Minibinder against a bacterial CRM domain: substitution notes

The surface covered by this binder is a polar, lysine-rich patch of a bacterial CRM domain-containing protein. It joins a serine- and histidine-bearing helix to neighbouring strands and loops, with a small apolar spot among the strands. CRM domains are known as RNA-binding modules. All structures and outcomes here are computed by a prediction model; no assay has measured any of them.

Target sequence: MNAKKRSKLSSLSHHLDPLVFIGRGGVNDGVINSIEKNIEKYELIKVKFNDHKENKKELSKKISETLDCEVVKIIGHTLILYKENSDSEKRSIKV

Starting binder, 83 residues: PDEEEIVNLIYDGLDIIEDILADLDDEEDPGSEEAKFLKFILKLLKPIVKKLIKKVKKGYFKKDIKHLYKRLKKVLKKINKAQ

A model of the two together, with the target as the first chain:
């Protein structure tokens, strides 16, 4: 992902509400399924770490690799994920 | 750096402030007057940071934007590591 695309996605993410929360169970199948469903619909989503805060980078990499999505940034307890919808009719974000 | 990049850094700062405030609210024994004072200061700081976004968008820091960006990036990097 180039710096300009990352900057634009970061700008768009500021007003997003978290749609998925990572609790004591970590990145389990439920969390993965929830992220997959939401990122398919919205392309750019905010995920919040309520637990496992010392492992944010590792868990974010696991999510990115599992779902073939991009990590836009990790700031505080927040993870921003992006995946362009393969169906051009469903794309909501122009970058 | 352009306006978008510096605005992104300022919003990142707000996100970190919100996370610190949430952590302070969740701690069972802040007990210390330091934790109470930090919470008070951060709550006062939030609207000031929000106003900074507006000033940047109005061009108030046009001549100093490169310097402001470097300082903000350095501070954010330190604060984000502490999280």
């Amino acid at each position: 992902m180039n710096a300009k695309k990352r900057s634009k996605l970061s700008s768009l993410s500021h007003h997003l509400d978290p749609l998925v929360f990572i609790g004591r169970g970590g990145v389990n199948d439920g969390v993965i399924n929830s992220i997959e469903k939401n990122i398919e619909k919205y392309e750019l989503i905010k995920v919040k770490f309520n637990d496992h805060k010392e492992n944010k980078k590792e868990l974010s990499k696991k999510i990115s690799e599992t779902l073939d999505c991009e990590v836009v940034k990790i700031i505080g307890h927040t993870l921003i994920l992006y995946k362009e919808n393969s169906d051009s009719e469903k794309r909501s974000i122009k970058v | 750096p352009d306006e978008e990049e510096i605005v992104n850094l300022i919003y990142d700062g707000l996100d970190i402030i919100e996370d610190i405030l949430a952590d302070l609210d969740d701690e069972e024994d802040p007990g210390s007057e330091e934790a109470k004072f930090l919470k008070f200061i951060l709550k006062l700081l939030k609207p000031i940071v929000k106003k900074l976004i507006k000033k940047v968008k109005k061009g108030y820091f046009k001549k100093d934007i490169k310097h402001l960006y470097k300082r903000l990036k350095k501070v954010l990097k330190k604060i984000n590591k502490a999280q």

Most of the starting interface comes from the binder's first helix. Its E4 and N8 meet target S7, K8, S10, S11 and H14, and Y11 packs against H14. Further along, D12, D19 and D23 form salt bridges with target K73, K48 and K53, while I16 rests on I75. From the far end of the binder, N80 and Q83 reach I74, I75, G76 and H77. Each trial below modifies the best design so far, which at first is the starting binder.

Trial 1. The substitutions are N8S, D19Y, D23Y and N80V. N8 hydrogen-bonds to S7, H14 and the backbone of S7 and S11; D19 and D23 pair with target K48 and K53; N80 hydrogen-bonds to the backbone of I74 and G76. Binding to the target is examined for the combined variant, and the predicted result is a large loss relative to the best design so far, which stays unchanged. The model settles on no reliable placement, so new contacts cannot be read. Removing two negative charges that face lysines probably contributes, though the four changes cannot be separated.

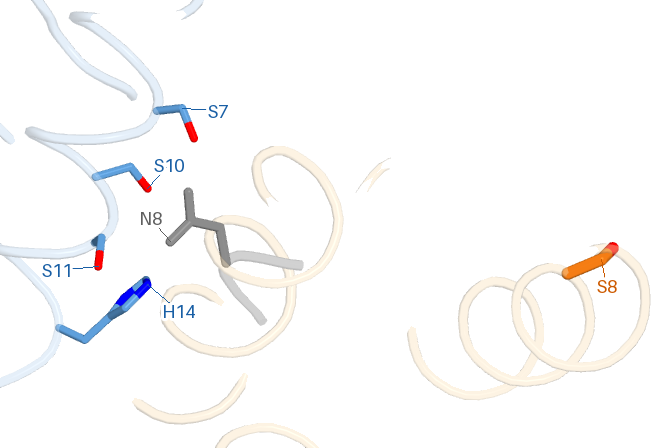
Close-up of N8S, with the variant laid onto the earlier design's pose: old side chain gray, new one orange, and target S7, S10, S11 and H14 blue. In every panel, a dashed line is a polar contact in that particular model; the discussion ignores those that don't recur across predictions.

Trial 2. The substitution is K66P, in the binder's third helix, at a position that does not contact the target. With K66P, predicted binding weakens greatly, and the substitution is not kept. P66 makes no target contact either, but the binder is now placed differently. Proline generally disrupts the middle of a helix, so the likely cause is damage to the binder's own fold.

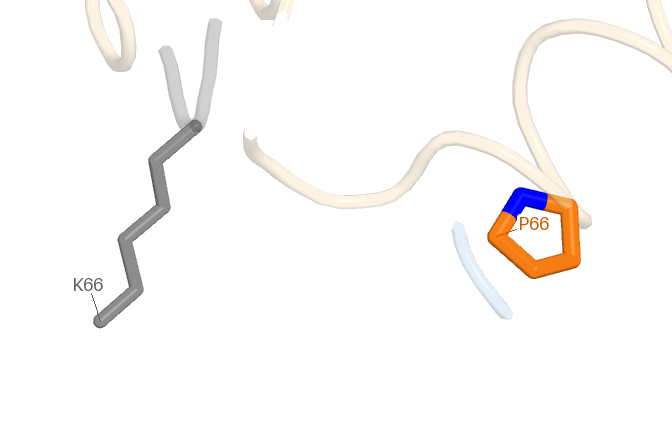
Close-up of K66P, with the old binder laid onto the new pose and no target residue near enough to be drawn.

Trial 3. The substitutions are E4Y, V7I, D23E and N80D. E4 hydrogen-bonds to target S7 and packs against S7, K8 and S11; V7 lightly meets H14; D23 pairs with K53 and hydrogen-bonds to H77; N80 holds the I74 and G76 backbone. When the four are introduced into the best design so far, predicted binding declines sharply, and that design stands. Y4 keeps only slight contact with S7 and S11, E23 only grazes H77, and I7 and D80 lose the target. New contacts from binder D64 and H67 to H15 do not make up for this. The loss of polar and charged partners is a plausible reason, shared among the changes.

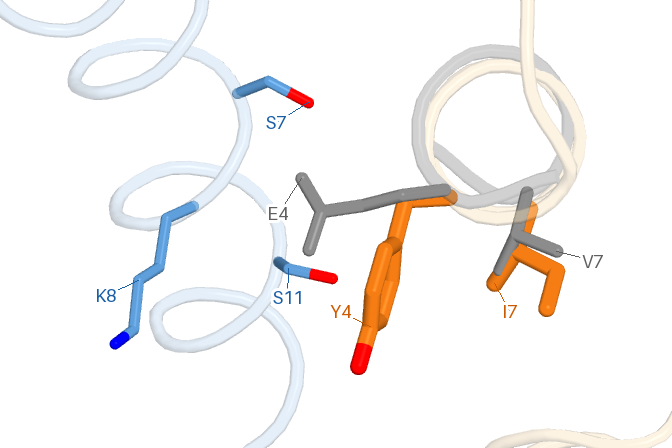
Close-up of E4Y and V7I beside target S7, K8 and S11.

Trial 4. The substitutions are D15N, D19N, N80R and Q83E. D15 has slight contact with I75, D19 pairs with K48 and hydrogen-bonds to the H77 backbone, N80 binds the I74 and G76 backbone, and Q83 hydrogen-bonds to H77. The combined variant is examined for binding, and the prediction is a large loss; none of the four is carried forward. N15 packs on I75 and N19 on G76 and H77, but the K48 salt bridge is gone, R80 makes only faint contact and E83 makes none. Asparagine is neutral and cannot replace aspartate's charge opposite a lysine, which may be part of the explanation.

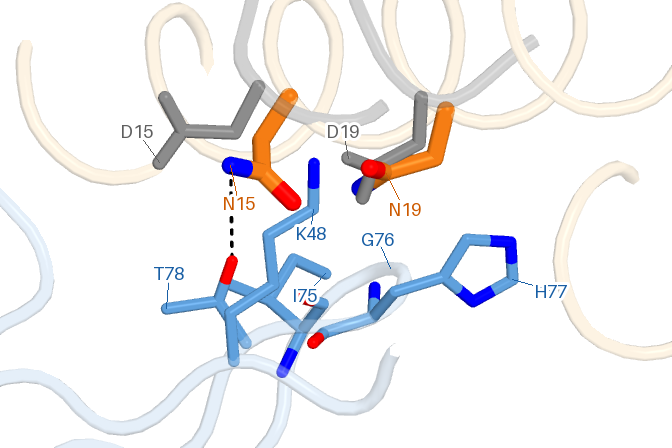
Close-up of D19N and D15N with target K48, I75, G76, H77 and T78.

Trial 5. The substitution is N8S alone, at the position that hydrogen-bonds to S7, H14 and the backbone of S7 and S11. With N8S, binding is predicted to weaken, and N8 is retained. S8 hydrogen-bonds to S10 and packs on S11, a smaller set of contacts. Nearby, E4 exchanges its hydrogen bond to S7 for a salt bridge with target K8, and E5 gains a hydrogen bond to S7. Serine is shorter than asparagine and lacks its amide, so it probably cannot satisfy as many partners.

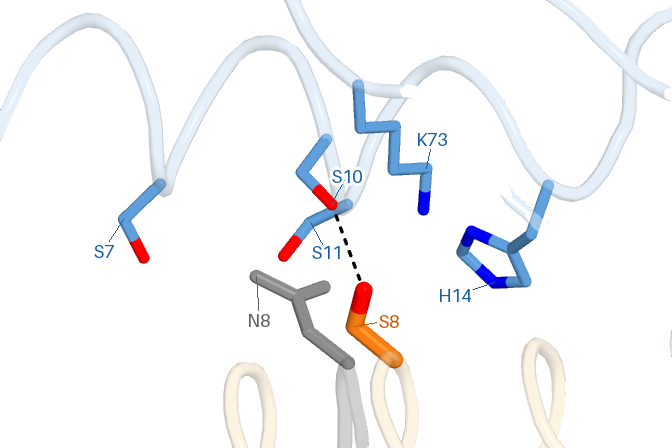
Close-up of N8S with target S7, S10, S11, H14 and K73.

Trial 6. The substitutions are N8L, Y11Q, N80Y and Q83N. N8 holds the serine helix and H14, Y11 packs on H14, N80 binds the I74 and G76 backbone, and Q83 hydrogen-bonds to H77. When these enter the best design so far, predicted binding falls far, and the design is left as it was. No dependable pose emerges to show new contacts. Leucine cannot form the side-chain hydrogen bonds of N8, a likely contributor among four simultaneous changes.

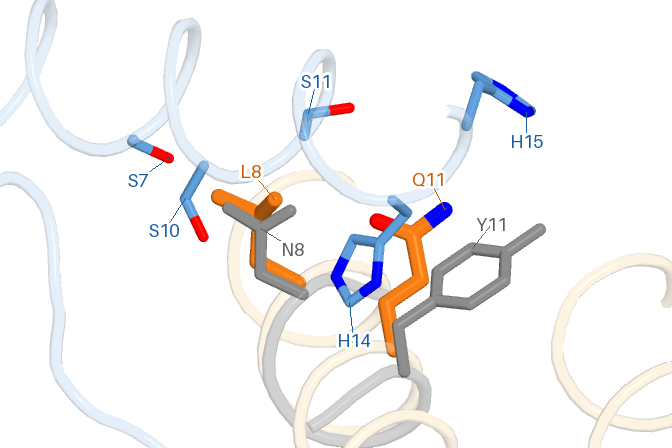
Close-up of N8L and Y11Q with target S7, S10, S11, H14 and H15.

Trial 7. The substitutions are V7Q, Y11F, D12Y and D19T. V7 lightly meets H14 and Y11 packs on it; D12 pairs with K73 and packs on I75; D19 pairs with K48 and also engages H77. Binding is examined for this variant, and the predicted result is a large loss, so the earlier residues remain. The placement is too uncertain to interpret. Two acids facing target lysines disappear together, which plausibly weakens the charge match.

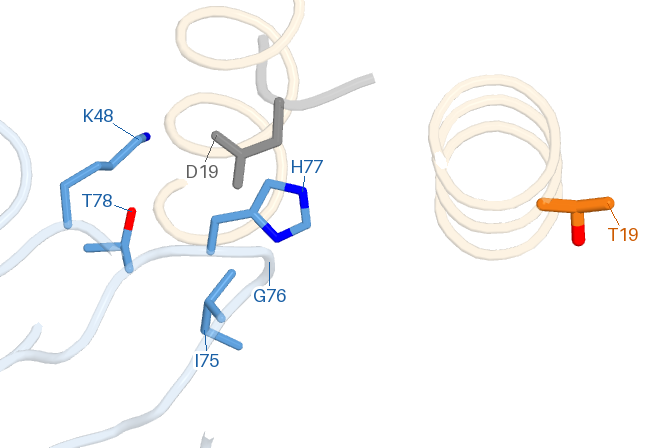
Close-up of D19T, laid onto the earlier design's pose, with target K48, I75, G76, H77 and T78.

Trial 8. The substitutions are N8I, D15F, D23L and Q83R. N8 hydrogen-bonds across S7, S11 and H14, D15 has slight contact with I75, D23 pairs with K53, and Q83 hydrogen-bonds to H77. With these four, binding is predicted to weaken severely, and the best design so far is unchanged. The model offers no trustworthy contacts for the new side chains. Three apolar residues replace polar or charged ones on a polar surface, a probable mismatch.

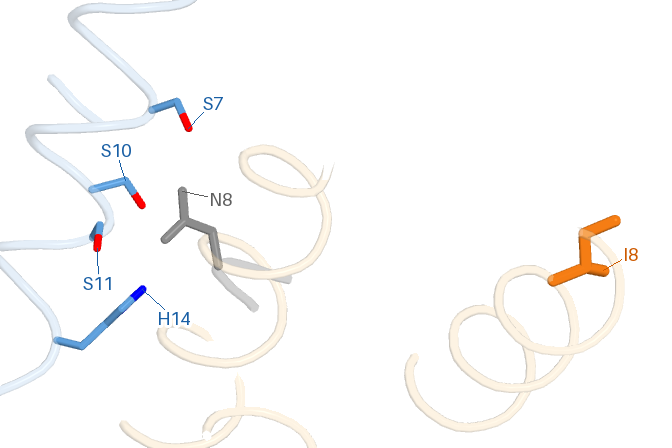
Close-up of N8I, laid onto the earlier design's pose, with target S7, S10, S11 and H14.

Trial 9. The substitutions are E4D, E5Q, D12N and D19Y. E4 hydrogen-bonds to S7, E5 lies lightly against S7, and D12 and D19 form salt bridges with K73 and K48. When they are introduced together, predicted binding drops by a wide margin, and they are discarded. Again, the pose is not reliable enough to give contacts. The set removes three negative charges near a lysine-rich surface, which probably hurts.

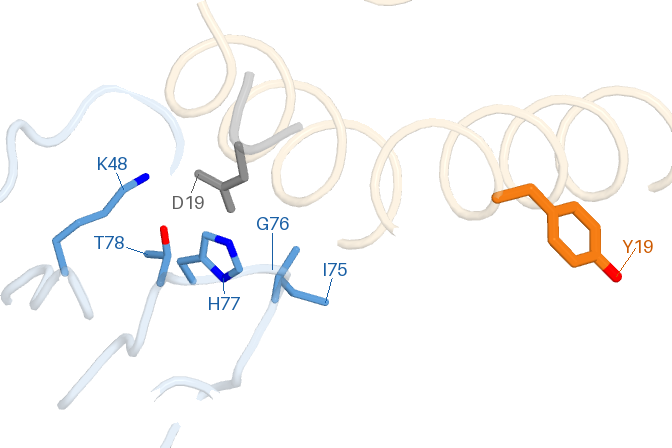
Close-up of D19Y, laid onto the earlier design's pose, with target K48, I75, G76, H77 and T78.

Trial 10. The substitutions are E5K, N8A, D23Q and Q83Y. E5 lies lightly against S7, N8 hydrogen-bonds to S7, H14 and nearby backbone, D23 pairs with K53, and Q83 hydrogen-bonds to H77. Binding of the variant is examined, and a large loss is predicted; the substitutions go no further. Contacts cannot be assigned with confidence. Alanine has no polar side-chain group to replace N8's, and E5K adds positive charge to an already positive neighbourhood; either could contribute.

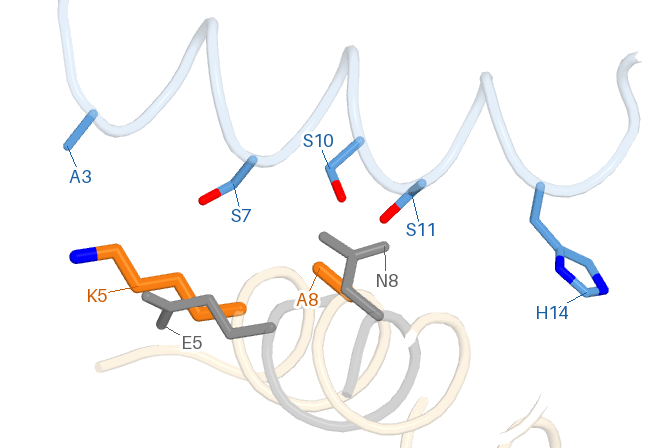
Close-up of N8A and E5K with target A3, S7, S10, S11 and H14.

Trial 11. The substitution is N8Y alone, replacing the asparagine that hydrogen-bonds to S7, H14 and the backbone of S7 and S11. With N8Y, predicted binding weakens greatly, and N8 stays. No clear pose is available for Y8. Tyrosine is much larger than asparagine and lacks its amide, so poor fit and lost hydrogen bonds are both likely.

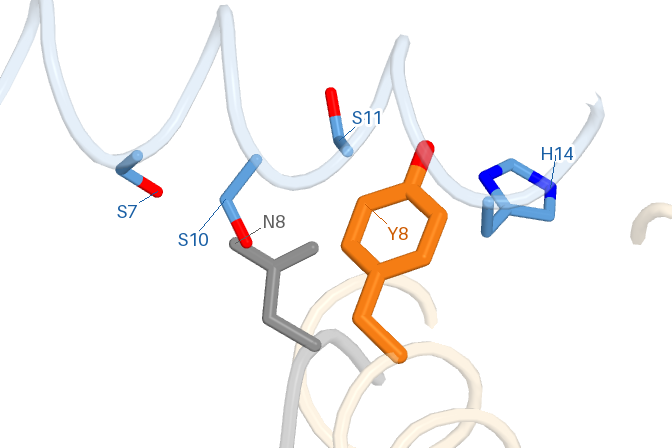
Close-up of N8Y with target S7, S10, S11 and H14.

Trial 12. The substitution is N80I alone, where N80 hydrogen-bonds to the backbone of I74 and G76 and packs on I75. When N80I is introduced into the best design so far, predicted binding holds about steady, and N80 is kept. I80 still packs on I75 but loses both hydrogen bonds. Apolar contact between the two isoleucines may offset that loss.

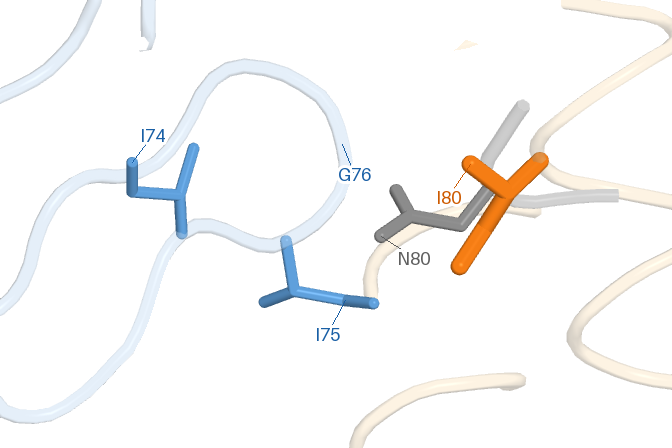
Close-up of N80I with target I74, I75 and G76.

Trial 13. The substitutions are E4Y, V7T, Y11S and D23L. E4 hydrogen-bonds to S7, V7 lightly meets H14, Y11 packs on H14, and D23 pairs with K53 and hydrogen-bonds to H77. Binding is examined for the four together, and the predicted result is a large loss, leaving the best design so far in place. The new contacts remain unresolved. Two acids and an aromatic ring are lost at once, a reasonable but unseparated explanation.

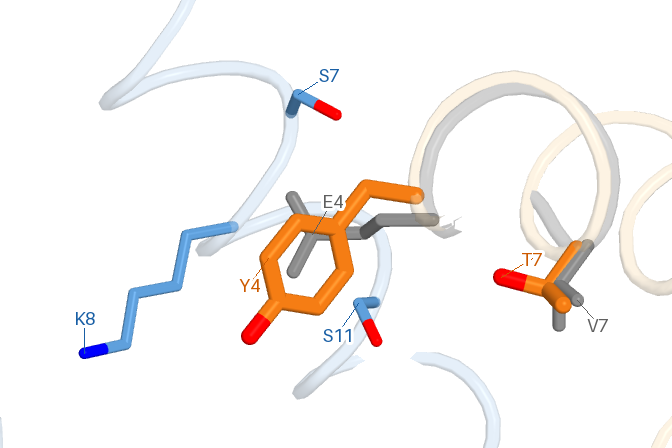
Close-up of E4Y and V7T with target S7, K8 and S11.

Trial 14. The substitutions are D15E, D26E, K46R and L72A. D15 has only slight contact with I75; binder residues D26, K46 and L72 have no steady target contact. With this set, binding is predicted to improve, and all four substitutions are carried forward. E15 forms a salt bridge with target K48, hydrogen-bonds to T78 and packs on I75 and T78. E26 comes lightly against K53, E4 gains a hydrogen bond to the K8 backbone, and R46 and A72 stay clear of the target. Glutamate carries the same charge as aspartate on a longer side chain, which probably helps E15 reach K48, but the gain belongs to the set.

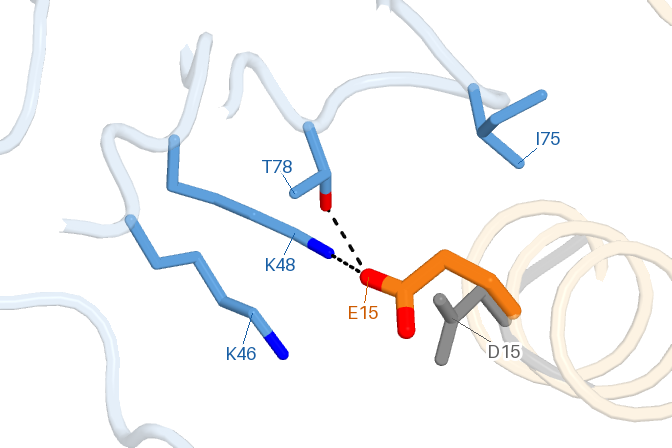
Close-up of D15E with target K46, K48, I75 and T78.

Trial 15. The substitution is D19G, made on the design carrying E15, E26, R46 and A72. D19 pairs with K48, hydrogen-bonds to the H77 backbone and packs on H77. When D19G is introduced, predicted binding improves, and G19 joins the best design so far. G19 only skims H77, while D23 now packs on H77 and E26 forms a salt bridge with K53; binder D2 loses its salt bridge with target K4. With E15 already pairing with K48, the charge of D19 may be dispensable, though the contacts do not fully explain a gain.

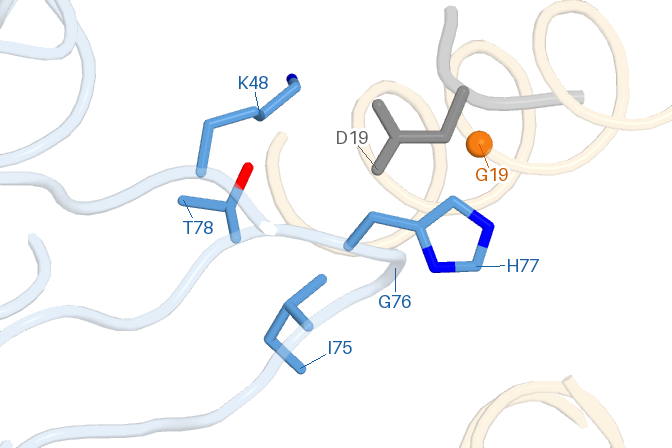
Close-up of D19G with target K48, I75, G76, H77 and T78.

Trial 16. The substitutions are P1M, E4L, E15D and G19D, the last two restoring the original residues. P1 has no steady contact; E4 hydrogen-bonds to S7 and the K8 backbone; E15 pairs with K48 and engages I75 and T78; G19 lies lightly against H77. Binding is examined for the variant, and a large loss is predicted, so E4, E15 and G19 remain. D19 recovers its K48 salt bridge and H77 contacts, but D15 barely meets I75 and L4 only packs on S7 and S11. N80 also loses I74 and I75, while D64 and H67 turn to H15. Leucine cannot replace E4's polar contacts, one likely factor among several.

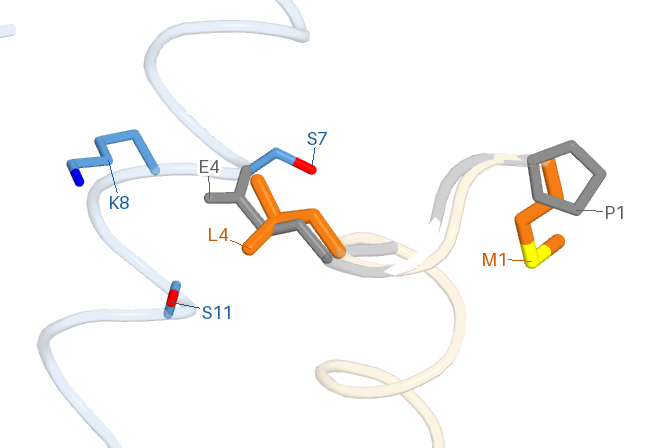
Close-up of E4L and P1M with target S7, K8 and S11.

Trial 17. The substitutions are N8I, E15Y, D23Q and N80D. N8 hydrogen-bonds to S7, H14 and nearby backbone, E15 and D23 pair with K48 and K53, and N80 holds the I74 and G76 backbone. With these four, predicted binding weakens greatly, and none is adopted. No firm pose shows what replaces the old contacts. Losing the acids opposite K48 and K53 is a plausible cause, alongside the loss of N8's amide.

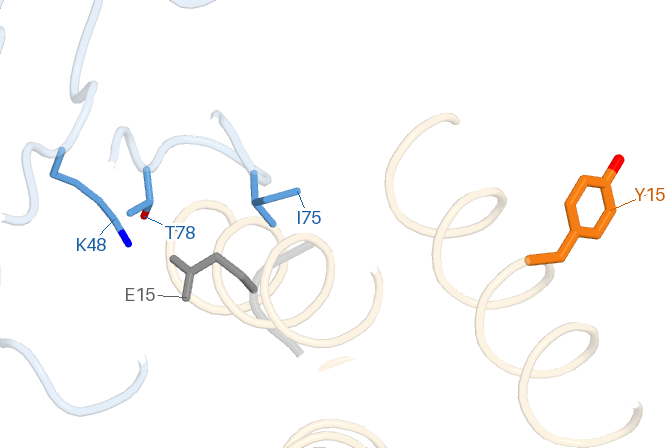
Close-up of E15Y, laid onto the earlier design's pose, with target K48, I75 and T78.

The overall best is the design from trial 15, carrying D15E, D19G, D26E, K46R and L72A. It is predicted to bind far better than the starting binder, with a confidently modelled interface.

Final binder: PDEEEIVNLIYDGLEIIEGILADLDEEEDPGSEEAKFLKFILKLLRPIVKKLIKKVKKGYFKKDIKHLYKRAKKVLKKINKAQ

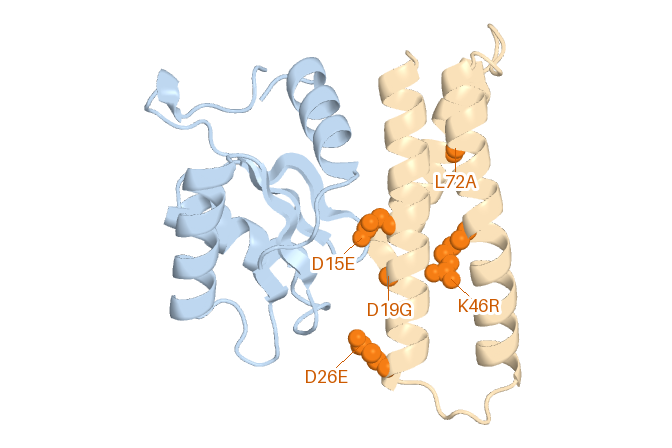
The whole final complex, with the target pale blue, the binder pale orange and the side chains that differ from the start as orange spheres.

What this target wants from a binder, as far as the predictions favor anything, is a polar and acidic first helix. The clearest single position is N8: serine alone is worse and tyrosine alone far worse, while alanine, leucine and isoleucine appear only in groups that fail. A compact amide suits the serines and H14 there. Acids belong opposite the lysines: D12 near K73, E15 near K48, and D23 with E26 near K53. Support for E15 and E26 comes from a grouped gain, and D12 and D23 were never changed alone, so their individual weight is uncertain.

Position 19 shows that not every acid must stay. Glycine is favored once E15 is present; its effect without E15 is untested. E4 is best kept for its polar contacts with S7 and K8, and Y11 for its aromatic packing on H14, though both were changed only in groups. I16 packs on I75 throughout and was never varied. At position 80, asparagine and isoleucine are predicted to be about equal, so hydrogen bonding or apolar packing may serve near I75. Q83 offers contact around G76 and H77, but its own contribution is not isolated.

The predictions advise against bulk or a shortened side chain at position 8, against stripping several acids from the lysine-facing side together, and against proline within the third helix, even at a position that never contacts the target.